Target, an EthD family reductase from Neobacillus: MAKVHAIISTPSNQEEFDKYYFGVHIPMGEKLPHLKKLSIQKVVGTNYTMENLYIVTELEYENIELLQESLASDIGCKVRGDVQNLSEFLPKPPVIVITD

Starting design, an 80-residue minibinder: MKKLTKEKKEILEAVLKKAGIDPSEAEFTLKMSVGRAFRRFAIQAHKSPKLAKLFRENADKWVGDLELFFKDLLKWLEEN

This is the structural model for those sequences.
Amino acid sequence: MAKVHAIISTPSNQEEFDKYYFGVHIPMGEKLPHLKKLSIQKVVGTNYTMENLYIVTELEYENIELLQESLASDIGCKVRGDVQNLSEFLPKPPVIVITD
Amino acid sequence: MKKLTKEKKEILEAVLKKAGIDPSEAEFTLKMSVGRAFRRFAIQAHKSPKLAKLFRENADKWVGDLELFFKDLLKWLEEN
């Protein structure tokens, strides 16, 4: 089981970010090929970091090969490219962590 | 980076108005980039179930092709 974790810093305007994220970005992400599950988890606490964190979005795949194929797809390129739009609401770009 | 033209600004405002949304709340200006206008419009579109559905169906095409976004909005205006 392989996962993409998108770690979102607290937006300057959470209401506007939520409208864009859930209205534009997430629906696009739901179309990713090979995606088994998309989940969104609100951050309720952190330790040992200076970062103010808002949400973690988790993309689950059966294996790392399918994850890599998904991210390289046409939709994957669009989702990754839309980070430019997300970053306009954020103090820093999302941190992307890939696990296997 | 392309700036918002008068024609494109008028399209955005007309679509919002037809969807029952006050266009002034989006604060479109001709000094604004087309990308920023897209984001402002997307935020306002949340207020209309019809526009929200349109975004869910088309955002993947529009994020990389804002000329298509405006063409599709013109078509939406003609159909609604």

The site was a helical face of the target, with Y20, V24, P27 and M28 offering nonpolar surface among polar residues such as K19, K31, K78, N85 and E88. The binder met it mainly through its second and third helices. All structures and binding outcomes here were computed, and none was measured. Edits always refer to the binder, and each step was compared with the current lead, initially the starting design.

## Step 1

R39K, R56W and K61R were predicted to weaken binding greatly, and no reliable pose emerged. In helix 2, R39 had lain against target Y20, N85, E88 and F89 and hydrogen-bonded to N85. Lysine lacks arginine's flat, multi-donor tip, which may have mattered, as may replacing R56 beside target P27.

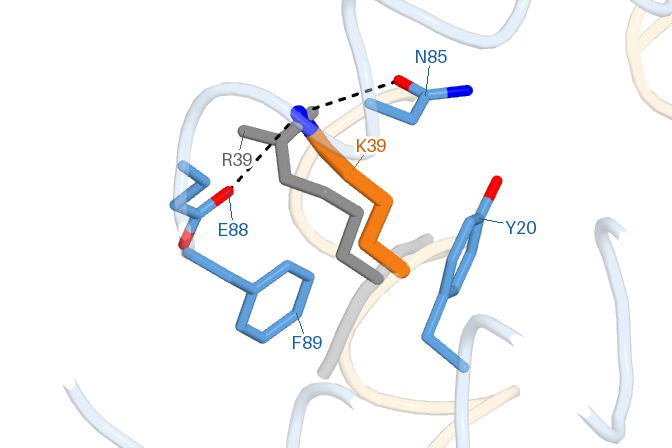
Close-up of R39K, with the old side chain gray, the new one orange, and target Y20, N85, E88 and F89 blue. In every panel, a dashed line is a polar contact in that particular model; the text counts only contacts that most of the models share.

## Step 2

With V15A, H46Q and D60Y, the modelled interaction got stronger, and all three were carried forward. In helix 3, D60 had touched target M28 and formed a salt bridge with target K31. Y60 packed against both, reached target I75, and kept a backbone hydrogen bond to target K78. Q46 added target G23 to its contact with K19, while position 15 stayed off the interface. The broader packing plausibly outweighed losing the salt bridge, backbone hydrogen bonds from R56 and E57 to target K31, and F38's packing on target Y20.

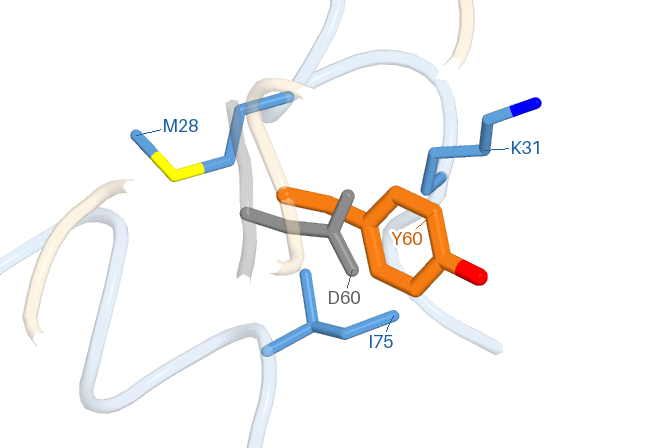
Close-up of D60Y with target M28, K31 and I75.

## Step 3

I43W, Y60F and V63R gave much lower predicted affinity and no dependable pose. I43 had fitted against target E16, K19 and F89, and the loop residue V63 against target M28 and D82. Larger side chains may have crowded both places; the effect of removing Y60's hydroxyl could not be separated.

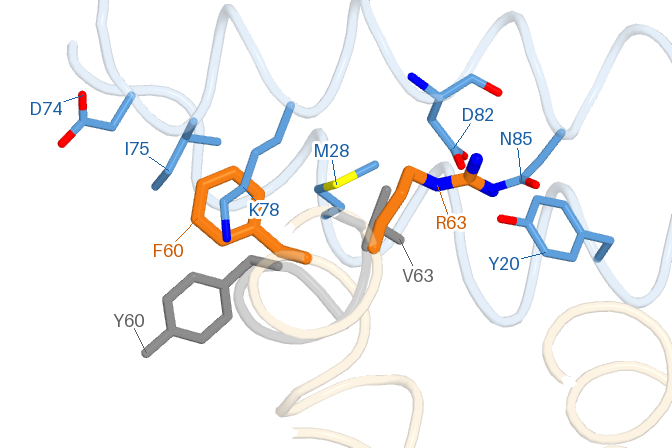
V63R and Y60F laid onto the earlier pose, near target M28, I75, K78 and D82.

## Step 4

F38Q, I43P and F55N were predicted to destabilize the complex severely, leaving its arrangement uncertain. Two aromatic rings became polar amides, including F55, which had covered target V24. Proline, lacking a backbone NH, probably also disturbed helix 2.

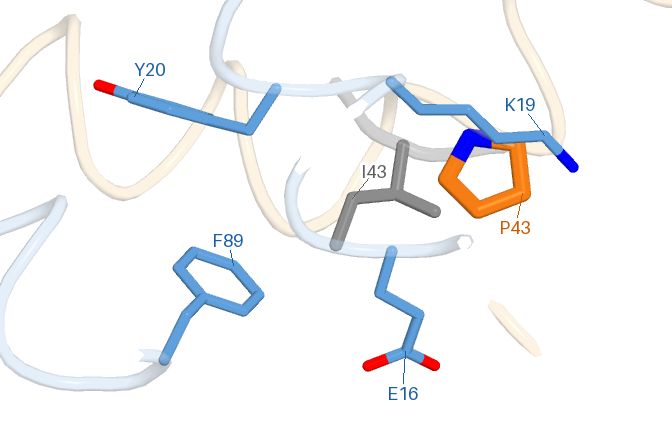
I43P laid onto the earlier pose, beside target E16, K19, Y20 and F89.

## Step 5

F38M and V63A were predicted to diminish binding sharply, and the binder could not be placed with confidence. F38 had only grazed target Y20, whereas V63 packed against target M28 and D82. Both replacements were nonpolar, suggesting that shape mattered as well as hydrophobicity.

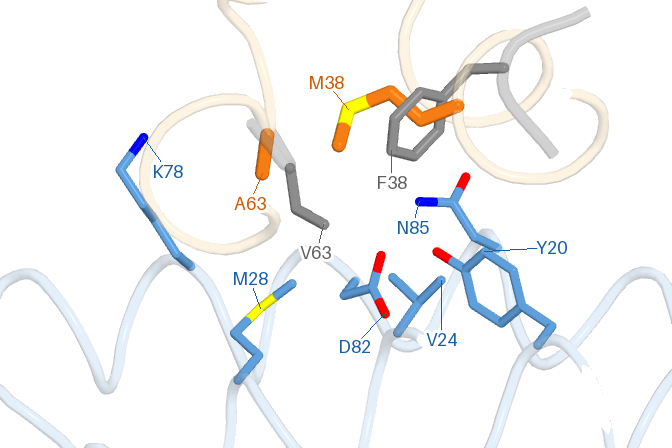
V63A and F38M with target Y20, V24, M28 and D82.

## Step 6

After F38V and A42W, the modelled interaction got far weaker, without a credible pose. A42 had rested its methyl group directly on target Y20, probably leaving too little room for tryptophan. Valine at 38 also removed a ring and favors helices less.

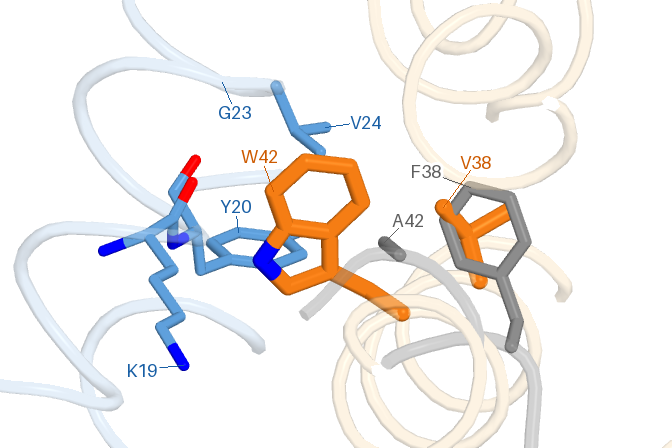
A42W and F38V with target K19, Y20, G23 and V24.

## Step 7

The variant with L12A, K31E and G35N was predicted to bind more tightly and became the current lead. Glycine 35 in helix 2 had made no lasting contact, but asparagine hydrogen-bonded to target N85, a natural pairing of amides. F38 gained packing on target V24, while R39 lost a salt bridge to target E88. Binder positions 12 and 31 stayed off the interface, so the new hydrogen bond was a likely but unisolated contributor.

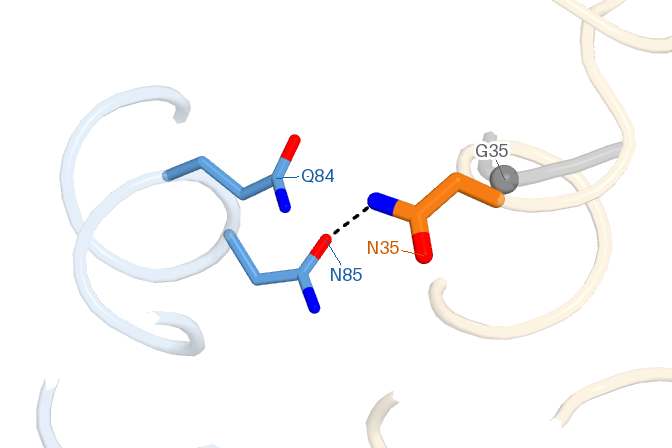
Close-up of G35N with target Q84 and N85.

## Step 8

Predicted affinity was far lower with A42V, R56Y and K61I, and no trustworthy pose was found. Even valine may have been too bulky against target Y20. R56 had only brushed target G23 and P27, and K61 had made a backbone hydrogen bond to target K78.

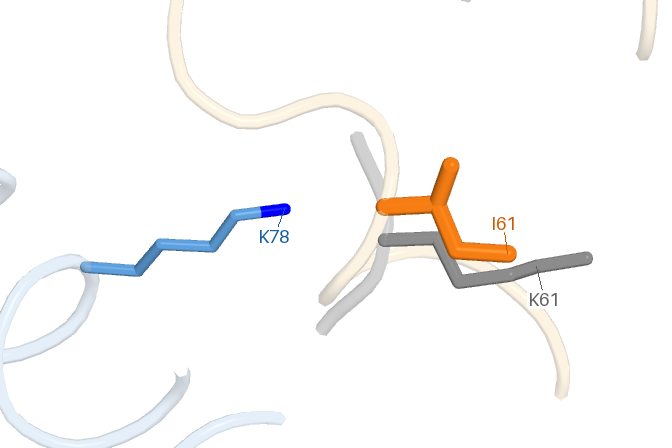
K61I laid onto the earlier pose, beside target K78.

## Step 9

E27G and V34E were predicted to boost binding, and both were kept. Neither position, one in a loop and the other in helix 2, touched the target consistently before or after. The contacts did not explain the gain.

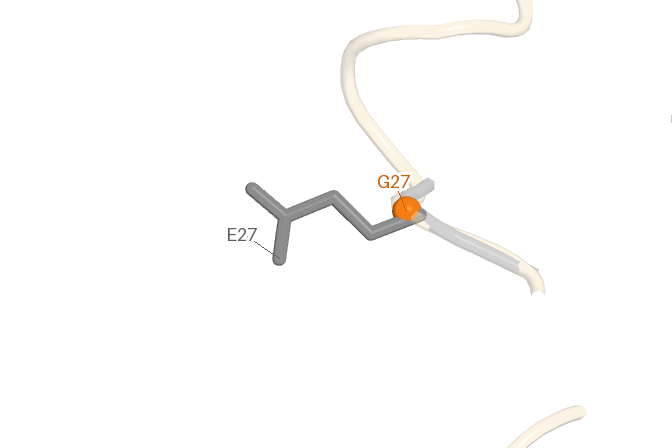
Close-up of E27G, with no target residue near enough to draw.

## Step 10

With P49E, A59G and D65N, the binder was predicted to bind much more weakly. Glycine removed the methyl group that A59 had placed on target V24, and may have loosened helix 3. F38 also lost target V24, Y60 lost target I75, and a backbone hydrogen bond to target K78 passed from K61 to V63. Positions 49 and 65 remained out of contact.

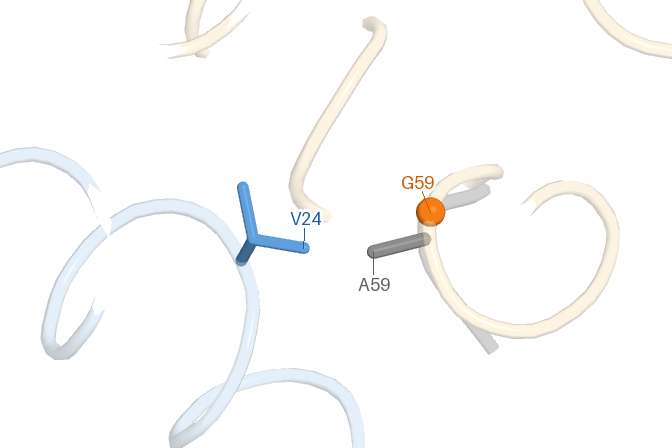
Close-up of A59G with target V24.

## Step 11

N35M, F38I and Q46M lowered predicted affinity steeply and left the pose unresolved. Methionine could not reproduce N35's hydrogen bond to target N85. The variant also gave up F38's ring, by now against target Y20 and V24, and Q46's amide beside target K19 and G23.

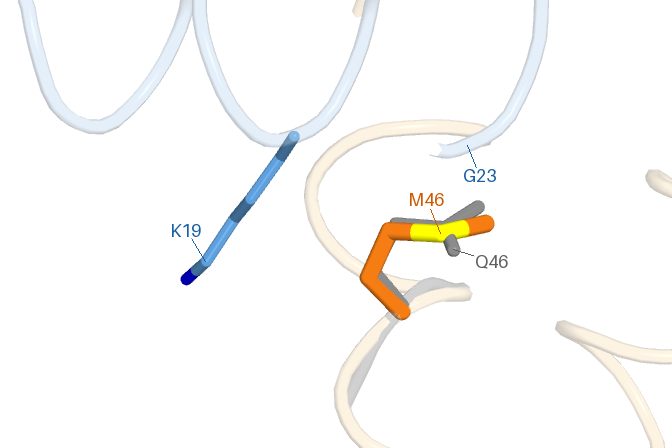
Q46M laid onto the earlier pose, beside target K19 and G23.

## Step 12

The modelled interaction got much weaker with I43K and R56K, and no convincing complex formed. Lysine at 43 would bring charge near target F89 and K19, a probable cost despite neighboring target E16. R56K kept its charge but altered the side chain that had packed on target P27.

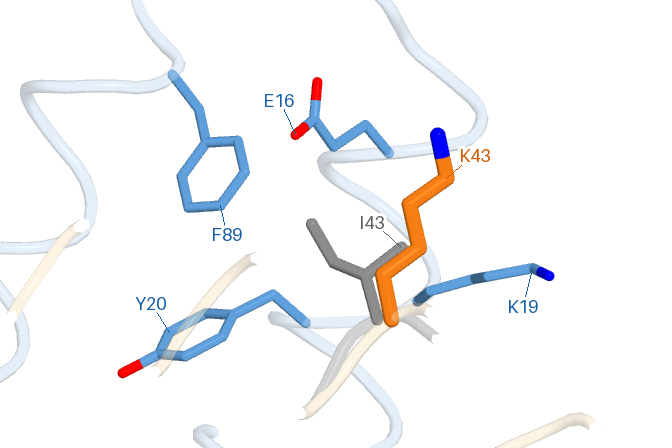
Close-up of I43K with target E16, K19, Y20 and F89.

## Step 13

R39M, I43L and K47H were predicted to diminish binding. M39 preserved arginine's packing but lost its hydrogen bond to target N85 and its salt bridge to target E88, which the current lead had regained. L43 exchanged target F89 for Y20, and F38 lost target Y20. New links from H47 to target K19 and from R36 to target E88 apparently did not compensate.

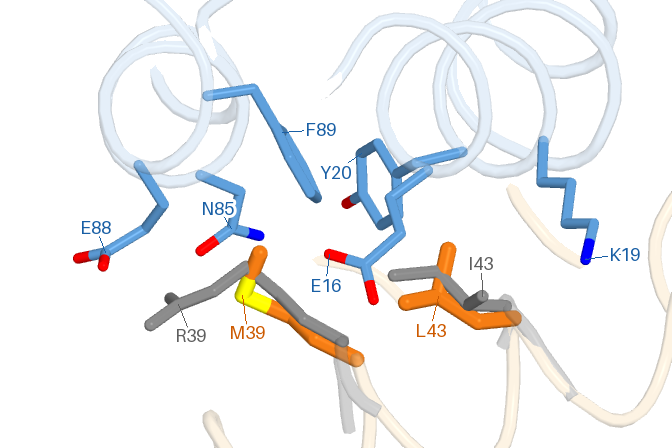
R39M and I43L with target E16, K19, Y20, N85, E88 and F89.

## Step 14

F38M, E57Q and K61R were predicted to destabilize the complex greatly. The binder shifted, none of the new side chains held a steady contact, and A42 left target Y20. F38's ring may have helped seat the binder over target Y20 and V24, although K61's backbone bond to target K78 disappeared too.

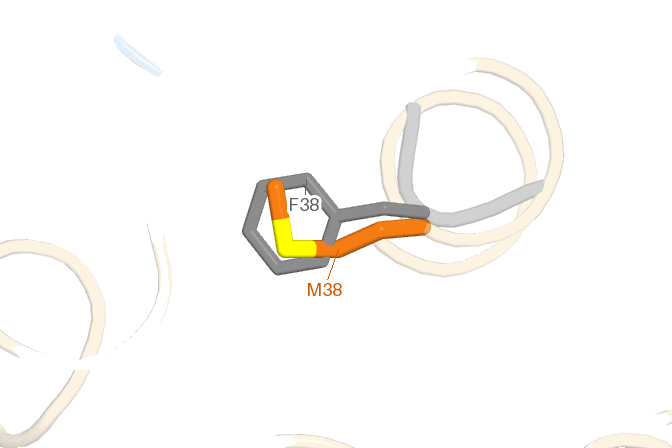
Close-up of F38M, with the earlier binder laid onto the variant's pose.

## Step 15

Q46D, R56I and V63N made predicted binding far weaker, with no well-defined pose. Asparagine put a polar group where V63 had met target M28. Aspartate might have attracted target K19, but is shorter than glutamine and less suited to a helix.

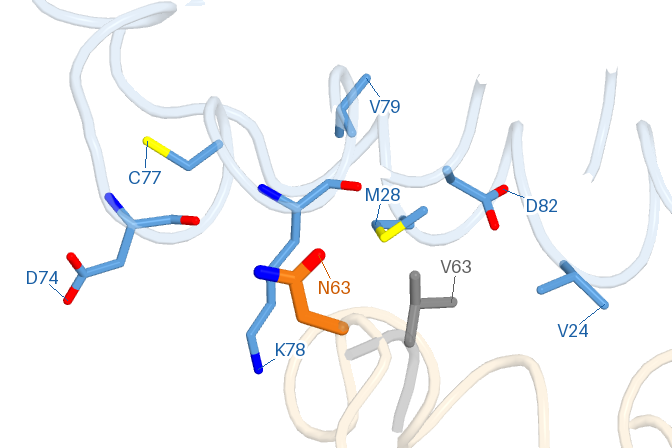
V63N laid onto the earlier pose, near target V24, M28, K78 and D82.

## Step 16

For I43M, F55L and E57F, predicted affinity was much lower and the placement unreliable. E57 had scarcely reached target K31. The other edits stayed hydrophobic, but may have fitted less closely than branched I43 against target F89 and aromatic F55 against target V24.

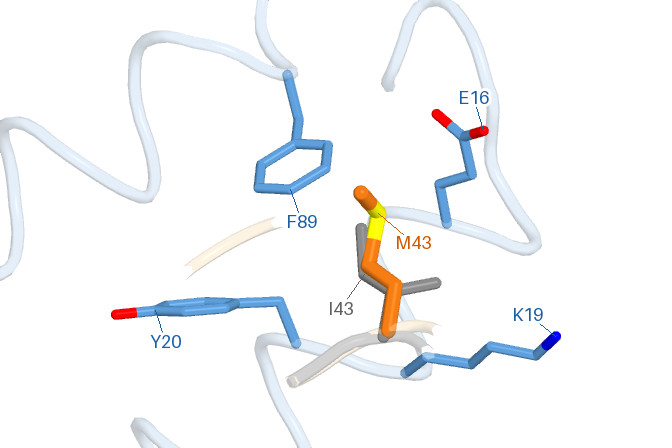
Close-up of I43M with target E16, K19, Y20 and F89.

## Step 17

The variant with R56Y and Y60V was predicted to bind far more weakly. Y56 kept target P27 and added hydrogen bonds to target E30 and, through backbone, K31. V60 retained target M28 and the backbone bond to K78, but no longer packed on K31 or I75. F38 also lost target Y20, and R39 lost target F89. The lost packing seemingly outweighed the added hydrogen bonds.

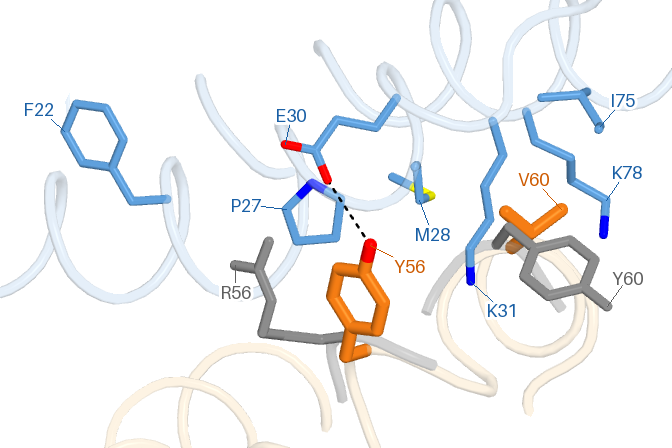
Y60V and R56Y with target P27, M28, E30, K31 and I75.

## Step 18

R39L, K47I and V63D were predicted to cut binding drastically, and no secure pose remained. Leucine could not make R39's polar bonds to target N85 and E88, and aspartate at 63 risked repelling target D82. K47 had only skimmed target K19.

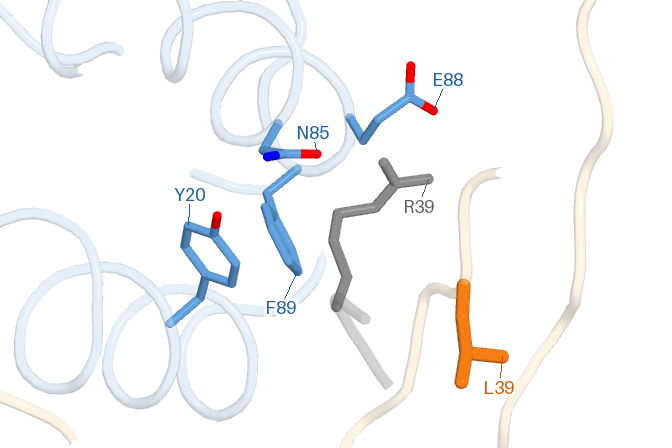
R39L laid onto the earlier pose, beside target Y20, N85, E88 and F89.

## Step 19

With Q46L and K61L, the modelled interaction got far weaker and the pose became uncertain. Both edits replaced polar side chains near target lysines, K19 and K78 respectively. These edges may prefer polar residues, though K61's bond had involved backbone.

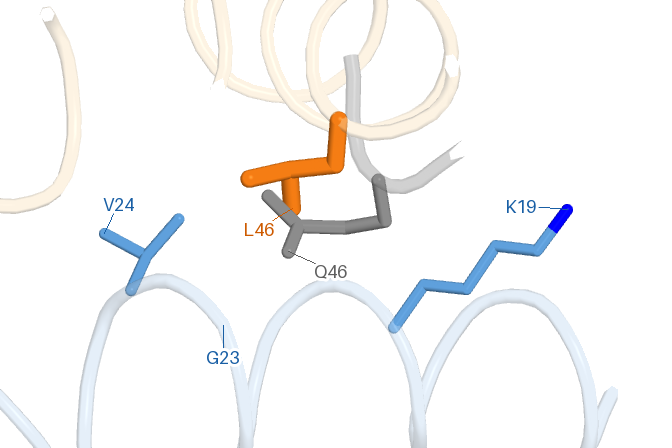
Close-up of Q46L with target K19, G23 and V24.

## The resulting design

The best design came from step 9 and carried L12A, V15A, E27G, K31E, V34E, G35N, H46Q and D60Y. It was predicted to bind far more tightly than the start, with a confidently modelled interface.

Final sequence: MKKLTKEKKEIAEAALKKAGIDPSEAGFTLEMSENRAFRRFAIQAQKSPKLAKLFRENAYKWVGDLELFFKDLLKWLEEN

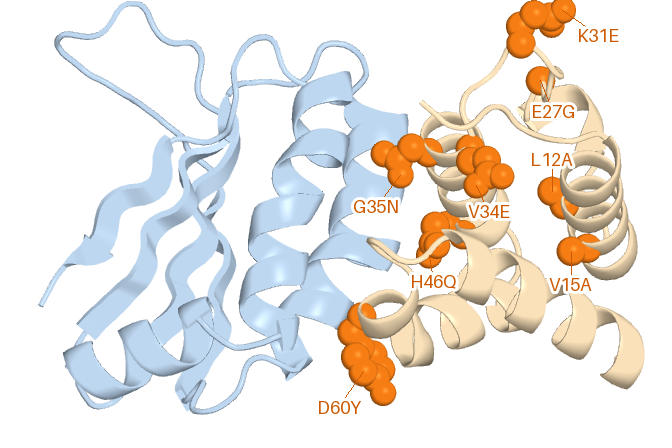
The whole final complex, with the target pale blue, the binder pale orange, and side chains that differ from the start as orange spheres.

Because edits always came in groups, individual preferences remained inferences. The predictions favored close nonpolar packing over target Y20 and V24, with aromatic F38 and F55 beside small A42 and A59. They also favored branched I43 against target F89, V63 against target M28, and a large tyrosine at 60 spanning target M28, K31 and I75.

Around that core, they favored polar side chains: N35 and R39 at target N85 and E88, R40 paired with target E16, Q46 by target K19, R56 over target P27, and K61 near target K78. Changes to avoid, by these predictions, were added bulk at 42, glycine at 59, loss of the rings at 38, 55 or 60, loss of arginine at 39, and even conservative replacements at 43 or 63.